# Reading a Binder Against a tRNA Methyltransferase Surface

The target is tRNA (guanine-N(7)-)-methyltransferase from a Poribacteria bacterium. The binder, an 84-residue helical miniprotein, covers a surface built from two helical stretches and the loops beside them. One side offers acidic residues next to a cysteine, a histidine and a proline; the other mixes asparagines and serines with greasy isoleucines.

Target sequence: MQCNIKKSTFDHYWQSLANPILANPTEKVSTALKTLDSLLNWENVFGNDHSVEIEVGSGKGKFLKESAQRNPKINYIGIERASKYFKRSCERLAKHNITTARVVYCDATYFLQKYVADQSVNAFHIYFPDPWPKKRHRKRRIFNNSIWISELVRTLNNKSGEIYIATDYKAYFCEIQELFDCHPTFEYCPLKSTETNYIQTNFEIKYRKQRRPIYRAVYIKP

Starting binder: MKNKKLRRKKLKKIFKLGLGFGVLELFEEWDKKEGGLTEEELIKVVKKKAKKYLSPEQQKKIAENPEQFEENLKKLFKIFKEGE

Backbone model:
């Protein structure tokens, strides 16, 4: 089964779309890209009733690909706001014939608000969110958006839903921890937070080569 | 007593009341203005800026029971004004 999304087809279809896009990279070209216009039903999207996990800022799709390969009975959604990364992640998923992952071209907060049902997500993976180090840009941080936390709470499964966080930026990590530590919905999970057998993103691999510290935390909705 | 401990106490109360943490930013911004806000001023500002601080689901719940929302804001205001 070969990828039906080609770079030239993607670029053409992209220019004609105004709405957020859901991609199934292993489908035929005519059905591989869909404009989002209503609330998603995961069973309809994936054709099965497996649990769904979301990576926020999926980048070039390394985590999505490797997670789907490791856990074939879990469905994955990657949300990516940068068109270049969205295209590259689609190419990667198609190249490796990953049928249990999809990628969404959309702002993450907007995607949760408009297209994700209550309590429908079993885990969020939020790795290396942009820290926007200049003070004038700090409002661009996803965790500085009050609505973001509310939408995570709403969409995360009430039965042990999980949030995985990693960053190399200590100050931002501490602010994120404060929000989750203070929210009555979440509990810090020490066992999973210290686990070393996890799939690394390209960013983590790069930062470890640079010998930068990596801060990780896992929170659960008990 | 450190500001971090008080901030965390206020943040926990905001979340327990089902409000967004942007309400804490409102209080901190106005606490810098000597005298702060009256209860009525806070309620007006939060209602005016609801889309910024409240999710669509929270806004729907407010429309269903606006008296409870105002009551929750009054409780929060008392905690913040007592400086405690």

Structures and outcomes alike are computed, not measured, so real binding may differ.

In the starting model, the binder's first helix lies along the target's Glu178–Pro184 region. Binder Arg7 forms a salt bridge with Glu178, Arg8 and Leu11 pack nearby, and Phe15 reaches Cys182, His183 and Pro184. In the following loop, binder Phe21 covers target residues Asn144–Ser146, Ile149 and Leu179. Each candidate below changes the parent sequence, meaning the best design so far.

## Arg8→Tyr + Lys12→Leu

Seemingly, this variant's predicted affinity for the target is lower than the parent sequence's, so the parent stays. In the parent, binder Arg8 packs on target Glu178 and Cys182, and Lys12 on Cys182. The model finds no reliable placement for the variant. Losing two positive charges near an acidic residue may contribute, though the two effects cannot be separated.

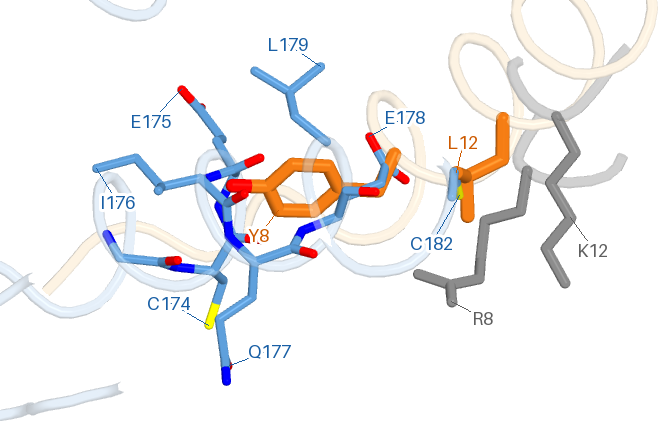
Arg8→Tyr and Lys12→Leu near target Glu178, Leu179 and Cys182, with the old side chains gray, the new ones orange and the target blue. Dashes in these pictures mark polar contacts in a single prediction; only those that persist from model to model count as bonds in the text.

## Arg8→Phe + Phe21→Arg

It seems that this candidate binds less strongly than the parent sequence, by prediction, and it is dropped. Arg8 again gives up its place beside target Glu178. Phe21, which packs on Ile149 and Leu179 and makes a backbone hydrogen bond to Ser146, becomes charged. A plausible reason is that charge suits that partly greasy patch poorly, but the pose is uncertain.

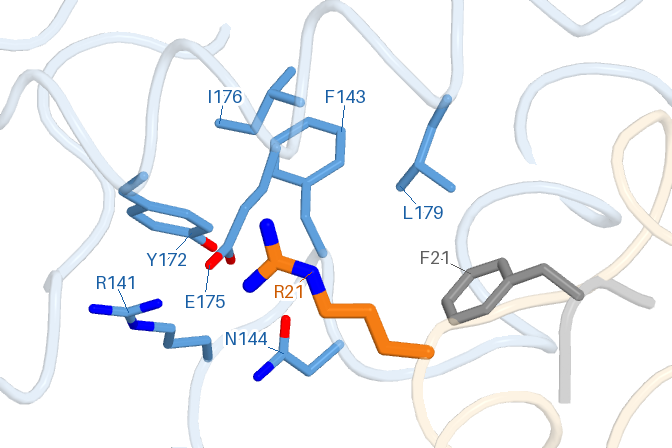
Phe21→Arg near target Phe143, Asn144 and Leu179.

## Arg8→His + Ser55→Trp

Predicted standing against the parent sequence: this pair underperforms it, and the parent is kept. Histidine is shorter than arginine and usually carries less positive charge, which may weaken the pairing with target Glu178. Binder Ser55 only grazes Ile147, Ser150 and Glu151, and what tryptophan does there is unresolved. The blame cannot be divided.

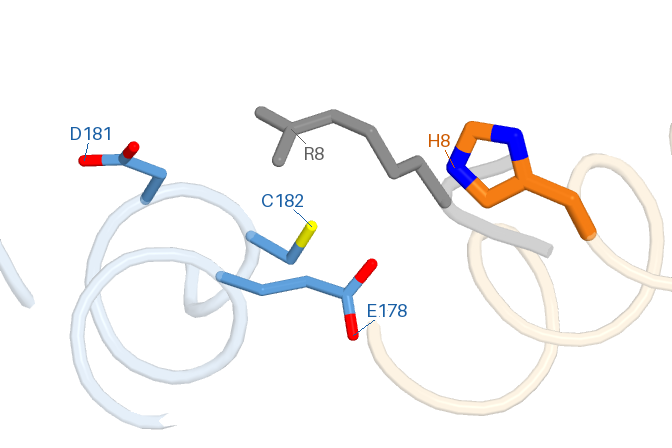
Arg8→His near target Glu178, Asp181 and Cys182.

## Gly20→Pro + Phe21→Lys

The variant loses affinity in the prediction, and the parent sequence remains. Gly20 lies lightly against target Ser146, while its neighbor Phe21 does the heavier packing. Lysine, like arginine before it, puts a charge where an aromatic ring had covered Ile149 and Leu179. That may hurt, but proline changes the loop too, and no dependable pose separates them.

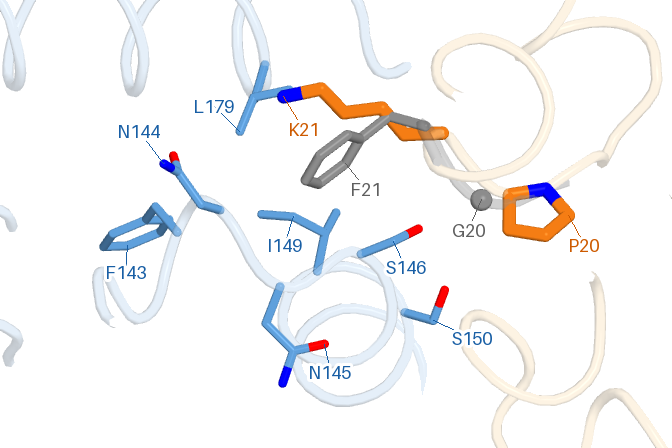
Gly20→Pro and Phe21→Lys near target Asn144, Asn145, Ser146 and Leu179.

## Phe15→Tyr + Phe21→Trp

Seemingly, predicted affinity is lower than the parent sequence's, so neither replacement is carried forward. Both positions stay aromatic: Phe15 against target Cys182, His183 and Pro184, Phe21 against the asparagine-rich edge. Keeping a ring is evidently not enough in this model. Which replacement costs more is not yet clear.

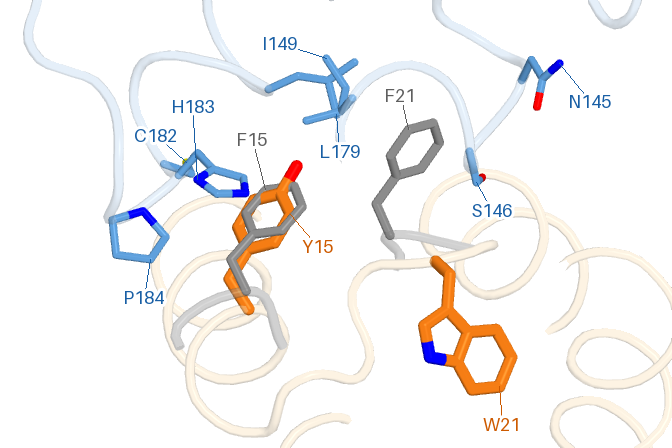
Phe15→Tyr and Phe21→Trp near target Ser146, Leu179, Cys182 and Pro184.

## Phe15→Tyr

It seems that this candidate, tested alone, binds less strongly than the parent sequence, again by prediction; the parent stays. Phe15 packs on target Cys182, His183 and Pro184. Tyrosine keeps the ring and adds a polar hydroxyl, so the likeliest reason is that this packed spot has little use for the extra group. The variant's own contacts are not reliably modelled.

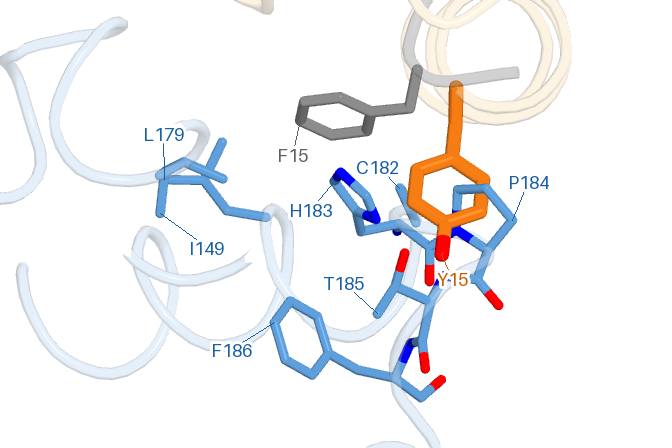
Phe15→Tyr near target Leu179, Cys182, His183 and Pro184.

## Tyr53→Ser + Pro56→Leu

Predicted standing against the parent sequence: the pair underperforms it and is set aside. Binder Tyr53 touches target Ser146 and Ile147 only lightly, and Pro56 does the same with Gln113 and Glu151. Serine removes a large aromatic side chain, which may matter even where contact is slight. Pro56→Leu could share the cost.

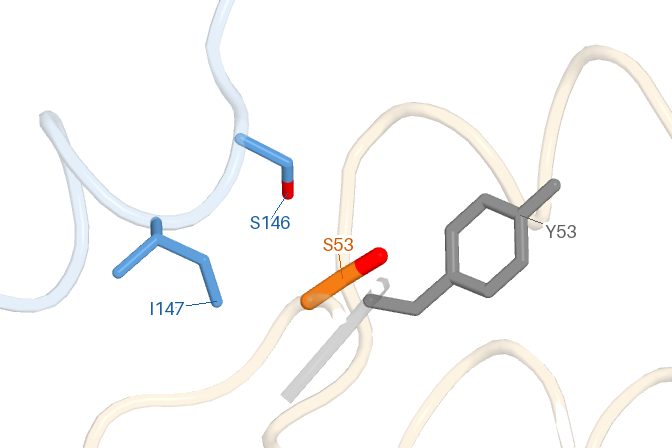
Tyr53→Ser near target Ser146 and Ile147.

## Lys16→Glu + Gly20→Asn

The variant gains affinity, and by a large predicted margin; it becomes the parent sequence. Residue 16 grazes target Pro184 both before and after, despite its reversed charge. Residue 20 changes more: glycine merely brushes Ser146, whereas asparagine packs on it. A polar side chain plausibly suits this serine, but the pair was tested together, so neither replacement earns sole credit.

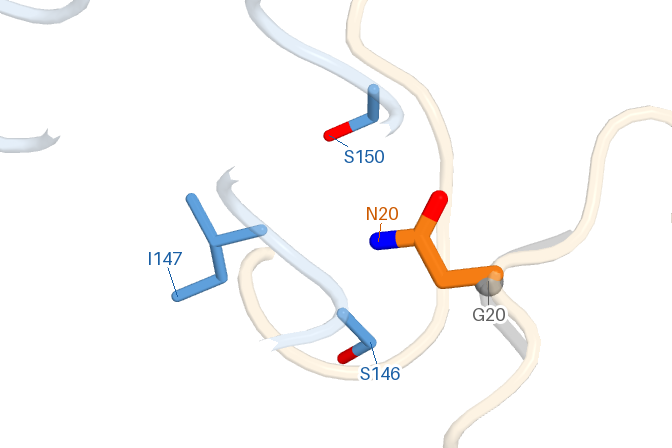
Gly20→Asn near target Ser146, Ile147 and Ser150.

## Leu24→Ile + Tyr53→Asn

Seemingly, predicted affinity is far lower than the parent sequence's, and the parent is retained. Yet the contacts look richer. Neither original residue holds the target steadily, while Ile24 packs on target Asn144, and Asn53 packs on Ile147 and makes a backbone hydrogen bond to Gln113. These gains do not explain the loss, a reminder that more contacts need not mean a better design.

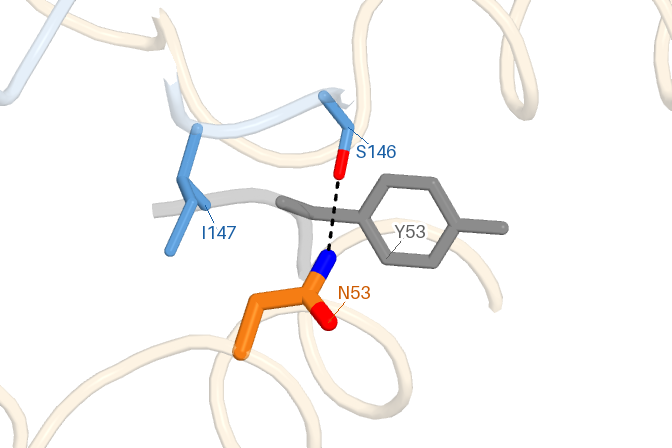
Tyr53→Asn near target Ser146 and Ile147, with the old binder laid onto the new pose.

## Arg8→Lys + Lys61→Glu

It seems that this candidate binds far less strongly than the parent sequence, by prediction, and it goes no further. Lysine keeps Arg8's positive charge opposite target Glu178, so charge alone may not be sufficient there. Lys61 has no steady target contact, but its charge reversal could still matter. No trustworthy pose settles the question.

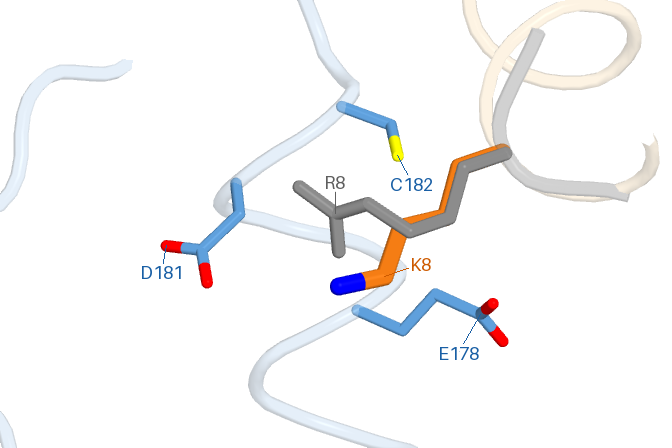
Arg8→Lys near target Glu178, Asp181 and Cys182.

## Tyr53→Asn

Predicted standing against the parent sequence: this single replacement falls far below it, and the parent stays. It shows that Tyr53→Asn is damaging in the model without Leu24→Ile. Tyr53 has no steady target contact in this parent, so the contacts do not say why; losing a bulky aromatic side chain is one possibility.

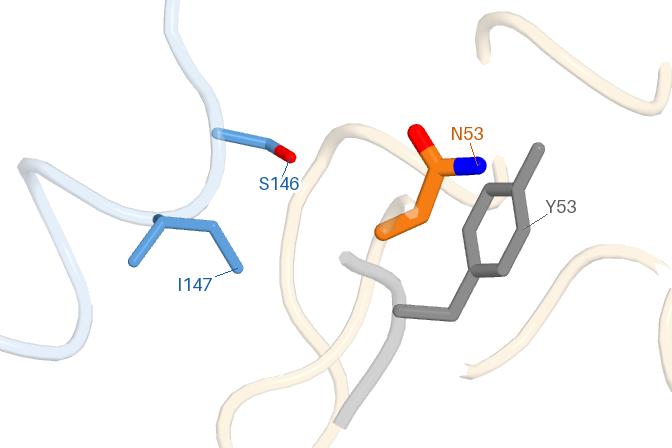
Tyr53→Asn near target Ser146 and Ile147.

## Gly22→Ala + Leu24→Ile

The variant gains affinity in the prediction and becomes the parent sequence. Residue 22 still only brushes target Ser146, and residue 24 still lacks a steady contact. Both replacements are small and keep the side chains nonpolar, but the interface offers no clear reason for the improvement, nor any way to divide the credit.

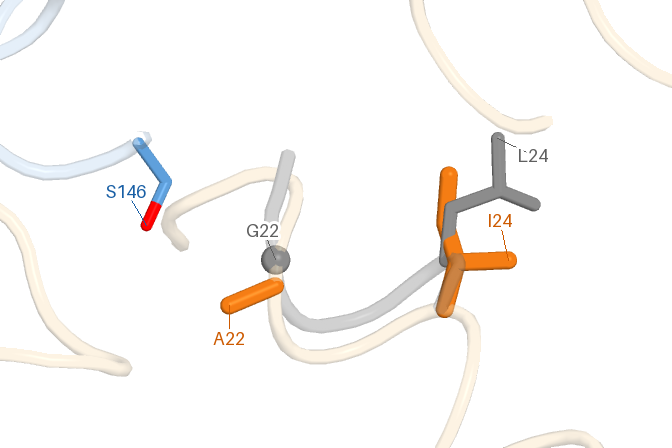
Gly22→Ala and Leu24→Ile near target Ser146.

## Phe21→Trp

Seemingly, predicted affinity is far lower than the parent sequence's, so the phenylalanine is kept. In this parent it packs on target Asn144, Asn145, Ser146 and Leu179. Tryptophan is also aromatic but larger, and its bulk may not fit here. The model gives no firm pose to confirm that.

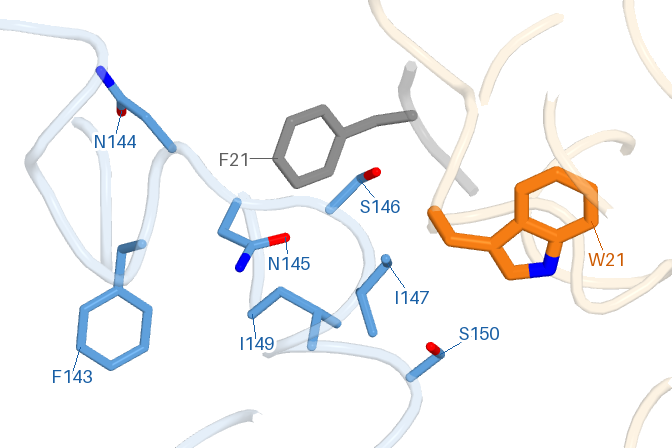
Phe21→Trp near target Asn144, Asn145, Ser146 and Ile149.

## Leu42→Phe

It seems that this candidate binds more strongly than the parent sequence, by prediction, and it replaces that parent. Residue 42 has no steady target contact before or after, so any benefit is probably indirect. The pose shifts: binder Asn20 gains packing on target Ser150 and a hydrogen bond to His183, and Val23 gains a backbone hydrogen bond to Ser146. Phe21 loses its packing on Asn144, Asn145 and Ser146.

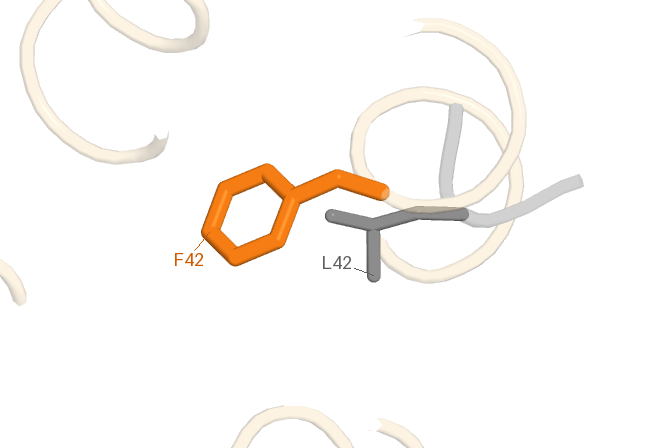
Leu42→Phe, with the old binder laid onto the new pose and no target residue close enough to be drawn.

## Ile14→Ala

Predicted standing against the parent sequence: this replacement underperforms it, and the parent stays. Residue 14 has no steady target contact, but the change coincides with binder Ile24 losing its packing on target Asn145. The smaller alanine may support the binder's own structure less well.

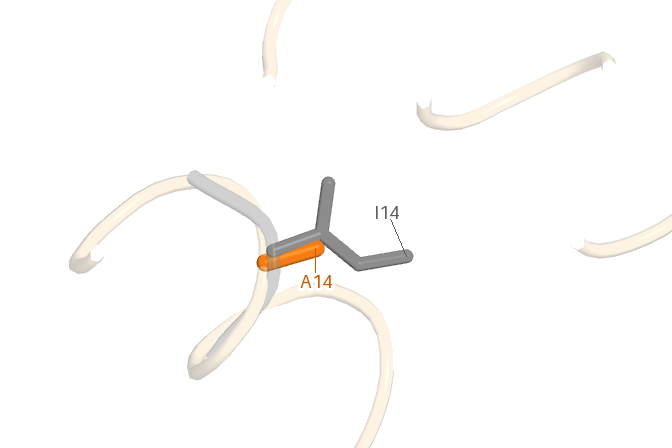
Ile14→Ala, with no target residue close enough to be drawn.

## The final design

The best design carries Lys16→Glu, Gly20→Asn, Gly22→Ala, Leu24→Ile and Leu42→Phe, and is predicted to bind far more strongly than the starting binder.

Final binder: MKNKKLRRKKLKKIFELGLNFAVIELFEEWDKKEGGLTEEEFIKVVKKKAKKYLSPEQQKKIAENPEQFEENLKKLFKIFKEGE

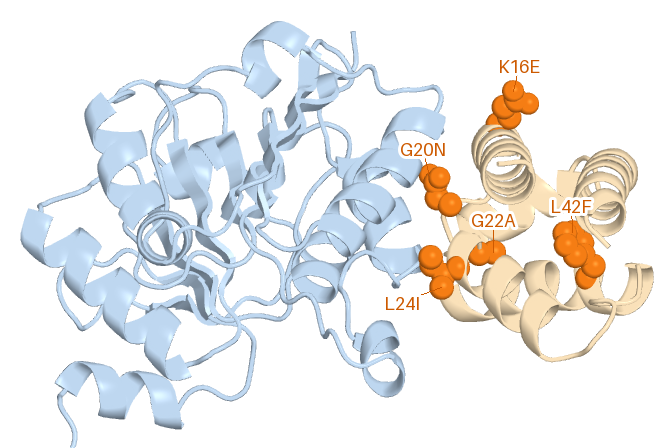
The whole final complex, with the target pale blue, the binder pale orange and the replaced side chains as orange spheres.

## What this target wants from a binder

The predictions favor a positively charged first helix facing the target's acids. In the final model, binder Arg7 pairs with Glu178 and Arg8 with Asp181, while Leu11 and Lys12 pack by Cys182. Tyrosine, phenylalanine, histidine and lysine at position 8 all appear in weaker candidates, but always with a second replacement, so keeping arginine is sensible rather than proven.

At position 15, phenylalanine is favored beside Leu179, Cys182, His183 and Pro184; tyrosine is disfavored even alone. Near Ser146, Ser150 and His183, asparagine at position 20 looks useful, and isoleucine at position 24 packs on Asn144, Asn145, Ser146 and Ile149, though both arrived in pairs.

Keep Phe21: tryptophan alone is costly, and arginine and lysine appear only in weaker pairs. Its role is less clear after the final shift in pose, where its packing largely disappears. Keep Tyr53 too, since asparagine alone is strongly disfavored. Finally, avoid judging a residue by target contact alone: positions 14 and 42 touch nothing steadily, yet changing either alters the prediction.